# Changes to a nanobody against a DUF403 protein

The target is a DUF403 domain-containing protein from Rhodocyclales: MTECAVHVVQSGLRHFLPACLFADRLLGVLRLVQCHRALCAGWSHTDVGHPCARDGVVSGLDEALASCRAASPARSDGAFVDEIEAGWQALLATRGQLSAEMAFLRHSRLIEQILGRIGLLAEQWPGLDREQDRLVSDYARQLPALAECLGQIRGMCCGVAAQGGCTAFKRTRLLFLCSSAQALLVTAYQCYRGIAPPVEALVARTATESLVHIVRAGFLRERVDYPVAAFYKTATESIDTVFAWIERIGADLKDSVGVNQE

The starting nanobody, numbered sequentially along its chain: QVQLQESGGGLVQPGGSLRLSCAASGFTFGSAIMSWVRQAPGEGREWVSSILPSGITAYYADSVKGRFTIARDNVKNTLYLLMDSLKSDDTAVYYCARLYSGSRRTSWGQGTQVTVSS

Predicted structure:
């Protein structure tokens, strides 16, 4: 009984570490694709879209893809990285000929592929206890989805601000995105019932709630007078707080495995 | 190596003001989310305030909102906490923290004592 339970735990831990490292690298790629999407948006005709900033992100993404490939635990993971790199290179080759809307959609589809793969990696972690399973779900599903939800809000609200108003269609989508962000936040916070959340979680909750409040209070009307650069910066910083939370959970998961082994 | 050194603590009367500073080195300060966290005797750590890399966006715990102001100087790599309308409940050791980012763990300073006493 006891030896069998220990063997199962140790087996699950050996599967976890390689998958967790690869997921960390995919999250790095995800973050950079989201950044490039924003820098290429039609509303980013200010210093935000400056060619030097975009070139830096392109270089960073090339390095992140190489790091992903080096960390691939299986051939199917390496094949996935090749697929993402091919999609990324195709996007770079055609972005100058795409409408702003199509460029945004193409980036978002690449992001969806990456999110889907990160979620699949979480299924490779059998044998973790119930508390670790909740943290894994937040790390691989809830919080990456929240970061992308905020990224979609950023893109749409910056477009609304640039045009000076919100259409009925965009209002409906923003309400959906705001509700989705709030639901993901509530679900991700459930792992802290009965314990103090880390500062990263407190900051990310506050940032998300503040951003949603700004959207509901100021972006759902026919006339919108809000500086594009100011909203872009606030939304981007909010997304950064979610990534700090993701990275903290990832480190906590690795520590819980390493401490138990020795 | 990350180093965070707090200063500016001391004894102050209720209703008084105090300014804390945190000198930072060993990392790119201007790209980090920085925070103040406090710990009263016999209590757990309590988040006070955080400021995002640009220095424009800041967040506060409800217990300090309207009384405390967090600021940063990205040229001098220094974090500040301006505390106004201090209460006895604000008595604690105040820690400067760089939040977890880019696989770098949360880093803490040594703390500075703030005592609010009549």
């Amino acid at each position: 009984m006891t030896e069998c339970a220990v063997h199962v735990v140790q087996s699950g831990l050996r599967h976890f570490l390689p998958a967790c490292l690869f997921a960390d690298r995919l999250l790095g790629v995800l973050r950079l694709v989201q950044c490039h999407r924003a820098l290429c948006a039609g509303w980013s005709h200010t210093d935000v879209g400056h060619p030097c900033a975009r070139d830096g992100v392109v270089s960073g993404l090339d390095e992140a893809l190489a790091s992903c490939r080096a960390a691939s635990p299986a051939r199917s993971d390496g094949a996935f990285v090749d697929e993402i790199e091919a999609g990324w290179q195709a996007l770079l080759a055609t972005r100058g000929q795409l409408s702003a809307e199509m460029a945004f959609l193409r980036h978002s589809r690449l992001i969806e592929q990456i999110l889907g793969r990160i979620g699949l990696l979480a299924e490779q972690w059998p044998g973790l206890d119930r508390e670790q399973d909740r943290l894994v779900s937040d790390y691989a599903r809830q919080l990456p989805a929240l970061a992308e939800c905020l990224g979609q809000i950023r893109g749409m609200c910056c477009g609304v601000a640039a045009q000076g108003g919100c259409t009925a269609f965009k209002r409906t989508r923003l309400l959906f995105l705001c509700s989705s962000a709030q639901a993901l936040l509530v679900t991700a916070y459930q792992c802290y019932r009965g314990i103090a959340p880390p500062v990263e979680a407190l900051v990310a909750r506050t940032a998300t709630e503040s951003l949603v409040h700004i959207v509901r209070a100021g972006f759902l009307r026919e006339r919108v007078d809000y500086p594009v650069a100011a909203f872009y910066k606030t939304a981007t910083e909010s997304i950064d707080t979610v990534f700090a939370w993701i990275e903290r959970i990832g480190a906590d998961l690795k520590d819980s495995v390493g401490v138990n082994q020795e | 190596q990350v180093q965070l050194q707090e200063s500016g603590g001391g004894l102050v009367q209720p209703g008084g003001s105090l300014r804390l500073s945190c000198a930072a080195s060993g990392f790119t300060f201007g790209s980090a989310i920085m925070s103040w966290v406090r710990q009263a005797p016999g209590e757990g750590r309590e988040w006070v305030s955080s400021i995002l890399p640009s220095g424009i966006t800041a967040y506060y715990a409800d217990s300090v909102k309207g009384r405390f102001t967090i600021a940063r100087d990205n040229v001098k790599n220094t974090l500040y906490l301006l505390m106004d309308s201090l209460k006895s409940d604000d008595t604690a050791v105040y820690y400067c923290a760089r939040l977890y980012s880019g696989s770098r763990r949360t880093s803490w300073g040594q703390g500075t004592q703030v005592t609010v006493s009549s």

All structures and binding outcomes here are computed rather than measured, and reflect how a prediction model judges each variant's interface.

1. In the binder's CDR2 loop, L52 rests against target E237 and T241. What follows when L52F puts an aromatic ring there? The modelled interface deteriorates, and the starting design remains the running best. The model cannot place this variant reliably, so its contacts are unknown, but a rigid ring may fit less easily against the target helix than an aliphatic chain.

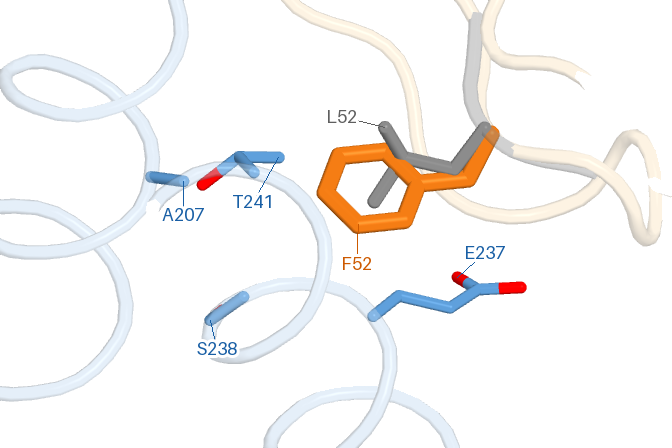
L52F laid onto the earlier pose near target E237 and T241, with the old side chain gray, the new one orange and target residues blue. Only one of the repeated predictions is pictured each time, with dashes for its possible hydrogen bonds; the text counts only contacts that most of the models share.

2. Binder Y59, also in CDR2, lies against target T206 and A207. How does Y59F, which removes only the hydroxyl group, fare? Predicted binding is weaker, and the change is dropped. No dependable pose emerges. The hydroxyl appears to matter, perhaps because it suits a partly polar surface, although the starting contacts show no hydrogen bond to explain this.

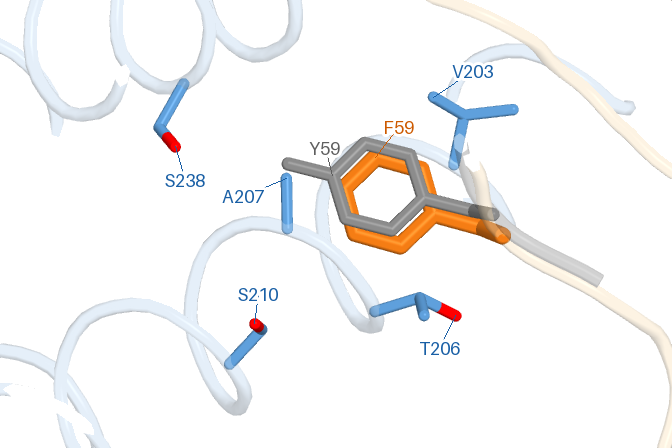
Y59F beside target V203, T206 and A207.

3. In the binder's CDR3, L99 touches target V199, E200 and V203, while Y100 touches E200, E247, R248 and A251 and hydrogen-bonds to E200 through its backbone. What do L99I and Y100P do together? The pair is predicted to be deleterious, and the binder's placement becomes uncertain. Proline lacks a backbone NH and constrains the loop, which could disturb the bond to E200, but the isoleucine may also contribute.

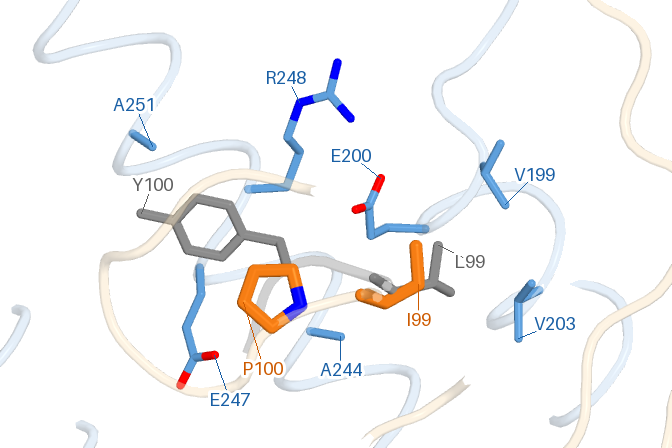
L99I and Y100P laid onto the earlier pose near target V199, E200, V203 and R248.

4. What if Y59P puts proline in place of the binder tyrosine that meets target T206 and A207? By the model, this variant is less likely to bind than the running best. It has no trustworthy pose to inspect. Proline plausibly gives up the broad packing surface of tyrosine and may distort the local backbone too.

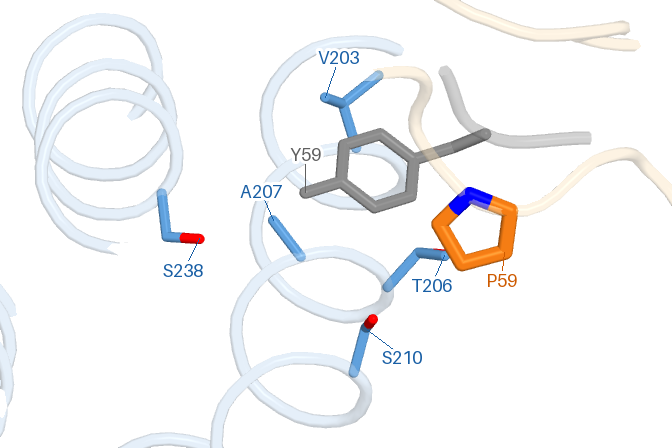
Y59P overlaid on the earlier pose beside target T206 and A207.

5. Binder S35, in CDR1, only grazes target V199, whereas binder Y100 spans E200, E247, R248 and A251. How does S35D combined with Y100T turn out? The modelled interface deteriorates, leaving no clear binding arrangement. A charged aspartate near hydrophobic V199 could be costly, as could a β-branched threonine in the loop, and this variant cannot separate the two.

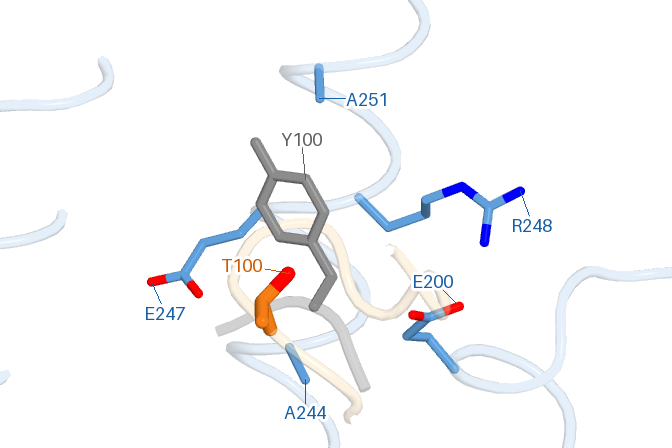
Y100T overlaid on the earlier pose among target E200, E247, R248 and A251.

6. Binder A58 in CDR2 makes no consistent contact with the target. What happens when A58T accompanies Y100D, which replaces the ring lying against target E200, E247, R248 and A251? Predicted binding is weaker, so neither change is kept. The model offers no reliable contacts. Repulsion between the aspartate and the two target glutamates is a reasonable guess, though an effect of A58T cannot be excluded.

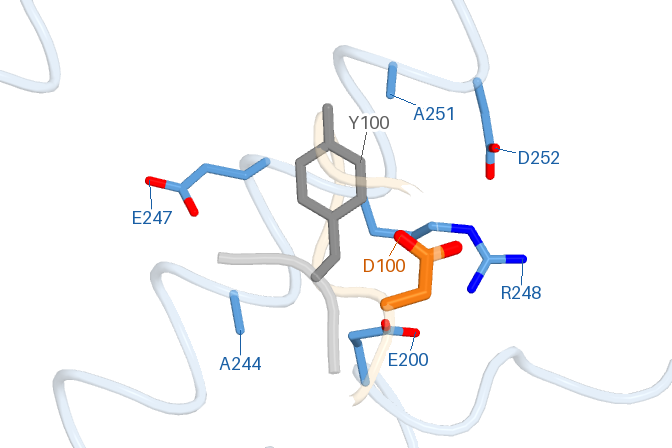
Y100D laid onto the earlier pose near target E200, E247, R248 and D252.

7. L52K brings a positive charge to the spot where the binder's leucine meets target E237 and T241. How does the model respond? It finds the variant less likely to bind and settles on no convincing pose. A nearby glutamate does not guarantee a useful salt bridge, and partly burying lysine's charge may cost more than it returns.

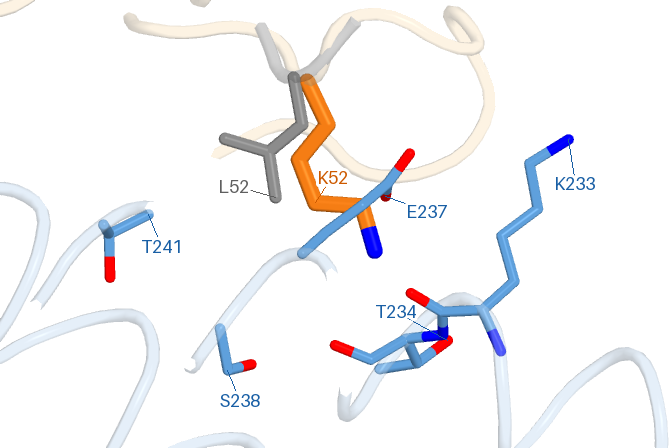
L52K overlaid on the earlier pose near target K233, E237 and T241.

8. S35T enlarges the binder residue at the edge of target V199, and Y59R replaces the ring on target T206 and A207. What is their joint effect? They are predicted to be deleterious, with no well-defined complex. Flexible, charged arginine may be a poor substitute for tyrosine on this uncharged patch, in keeping with the earlier changes at 59, but the part played by S35T is unknown.

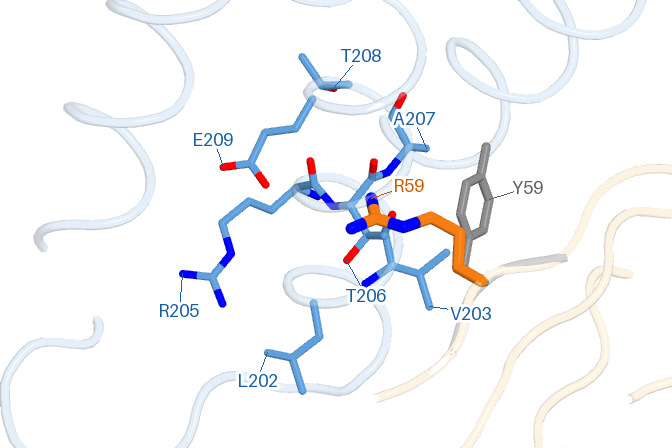
Y59R laid onto the earlier pose beside target V203, T206 and A207.

9. Binder T57 in CDR2 hydrogen-bonds to target E237, and binder S101 in CDR3 brushes target E247. Where do T57Y and S101K lead? The modelled interface deteriorates, and the starting design is still the running best. The new pose is too uncertain to interpret. Tyrosine holds its hydroxyl much farther out than threonine and may miss E237, although the lysine could share the blame.

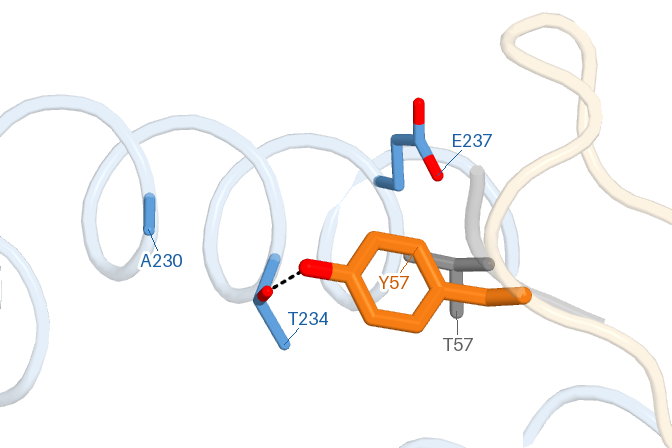
T57Y with target A230, T234 and E237.

10. L52V shortens the binder side chain on target E237 and T241, while I56T makes a CDR2 residue that skims target K233 polar. How does this pair compare? Predicted binding is stronger, and the variant becomes the running best. V52 keeps E237 but loses T241, and T56 lies against K233 and hydrogen-bonds to both K233 and E237. Elsewhere, binder Y59 gains contact with target V203, and binder S54 loses its hydrogen bond to E237. The threonine's new bonds are a plausible source of the gain, but neither change is tested alone.

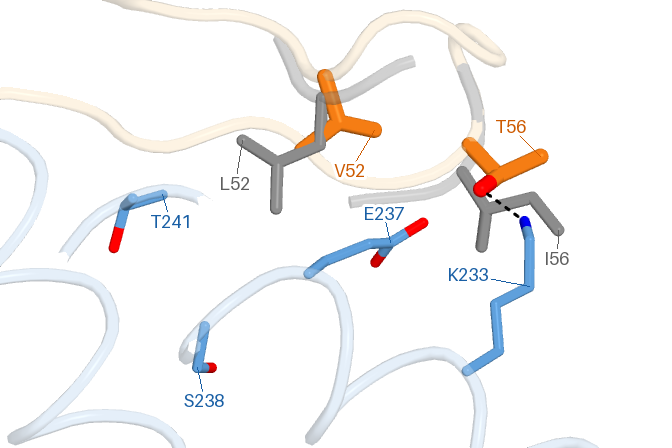
L52V and I56T beside target K233, E237 and T241.

11. Y100A leaves a methyl group where the binder's ring meets target E200, E247, R248 and A251. What does that do to the running best? The modelled interface improves, and the change is carried forward. A100 retains the backbone hydrogen bond to E200 and still touches E200 and R248. The ring thus seems dispensable, and alanine may let the loop settle more comfortably. The earlier proline, threonine and aspartate bring constraint, branching or charge that alanine avoids, though each comes with a second change.

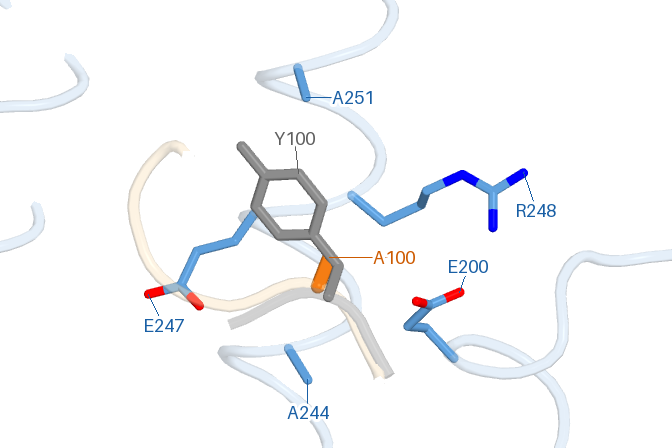
Y100A among target E200, E247, R248 and A251.

12. Binder G102 in CDR3 hydrogen-bonds to target E247 through its backbone. What comes of adding a long, charged side chain with G102R? The variant is more likely to bind, by the model, and takes over as the running best. R102 loses that bond and makes only glancing contact with E247, so these contacts do not explain the gain. Attraction to nearby acidic target residues is one possibility.

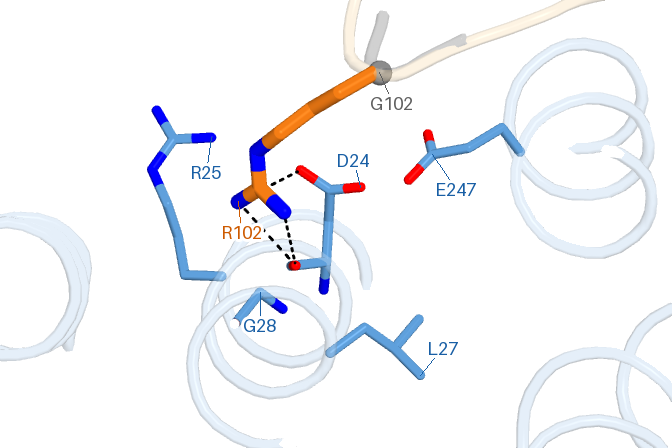
G102R with target D24, R25 and E247.

13. In the binder's CDR3, S101 lightly touches target E247, and T106 hydrogen-bonds to target E200. What results from S101G with T106K? Predicted binding is far weaker, and the running best stands. The model no longer places the binder with confidence. Lysine may be too long to reproduce threonine's bond despite its complementary charge, and glycine may loosen the loop. Either or both could be responsible.

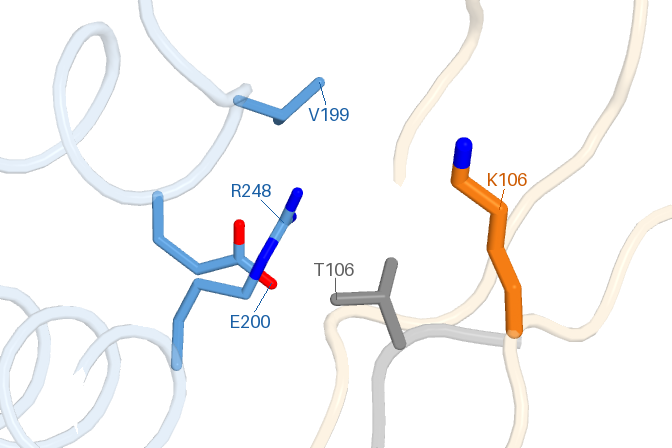
T106K near target V199, E200 and R248.

14. Binder V52 rests on target E237, and binder S101 sits at the fringe of target E247. How do V52M and S101T fare? The pair is predicted to be beneficial, and both changes are kept. M52 touches E237 and regains T241, while T101 still only grazes E247. Binder T56 loses its packing against target K233. Methionine's flexible reach may fill the space better than valine, but its effect is not isolated from that of S101T.

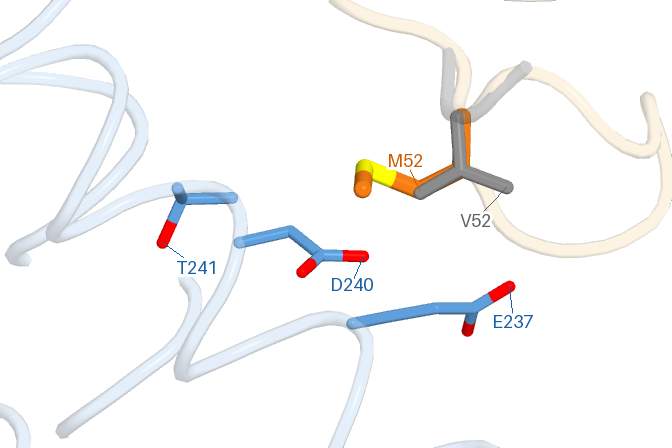
V52M beside target E237, D240 and T241.

The best design overall is variant 14, which carries L52M, I56T, Y100A, S101T and G102R relative to the start: QVQLQESGGGLVQPGGSLRLSCAASGFTFGSAIMSWVRQAPGEGREWVSSIMPSGTTAYYADSVKGRFTIARDNVKNTLYLLMDSLKSDDTAVYYCARLATRSRRTSWGQGTQVTVSS

Its predicted binding is far stronger than that of the starting design, and its interface is modelled with confidence.

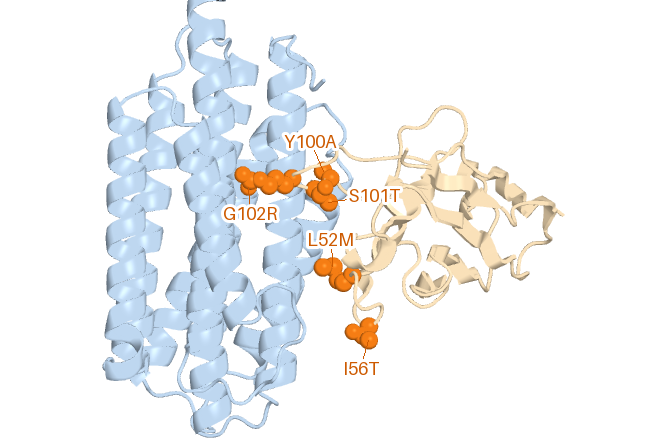
The whole final complex, with the target pale blue, the binder pale orange and the side chains that differ from the start as orange spheres.

Against this target, the predictions favor a hydrophobic center bordered by well-placed polar groups. Binder framework residues V37 and W47, together with S50 and L99, cover the helical patch of target V199, L202 and V203. Next to them, binder Y59 lies on target T206 and A207, and tyrosine is preferred there even over phenylalanine. Binder I33 and M52 meet target T241, with position 52 favoring an uncharged, nonaromatic chain. The small hydroxyl-bearing side chains of binder T56 and T57 hydrogen-bond to target K233, and T57 also bonds to E237.

In CDR3, the favored design holds target E200 through the backbone of a small A100 and through T106. Arginines suit the acidic residues at the rim. Binder R105 forms a salt bridge with target D255, and in the final model binder R102 forms one with target D24, despite the like charge of target R25 nearby.

The predictions argue against phenylalanine or lysine at binder position 52 and against replacing Y59. With less certainty, because these changes come in pairs, they also disfavor proline, threonine or aspartate at 100, tyrosine at 57, and especially lysine at 106 combined with glycine at 101.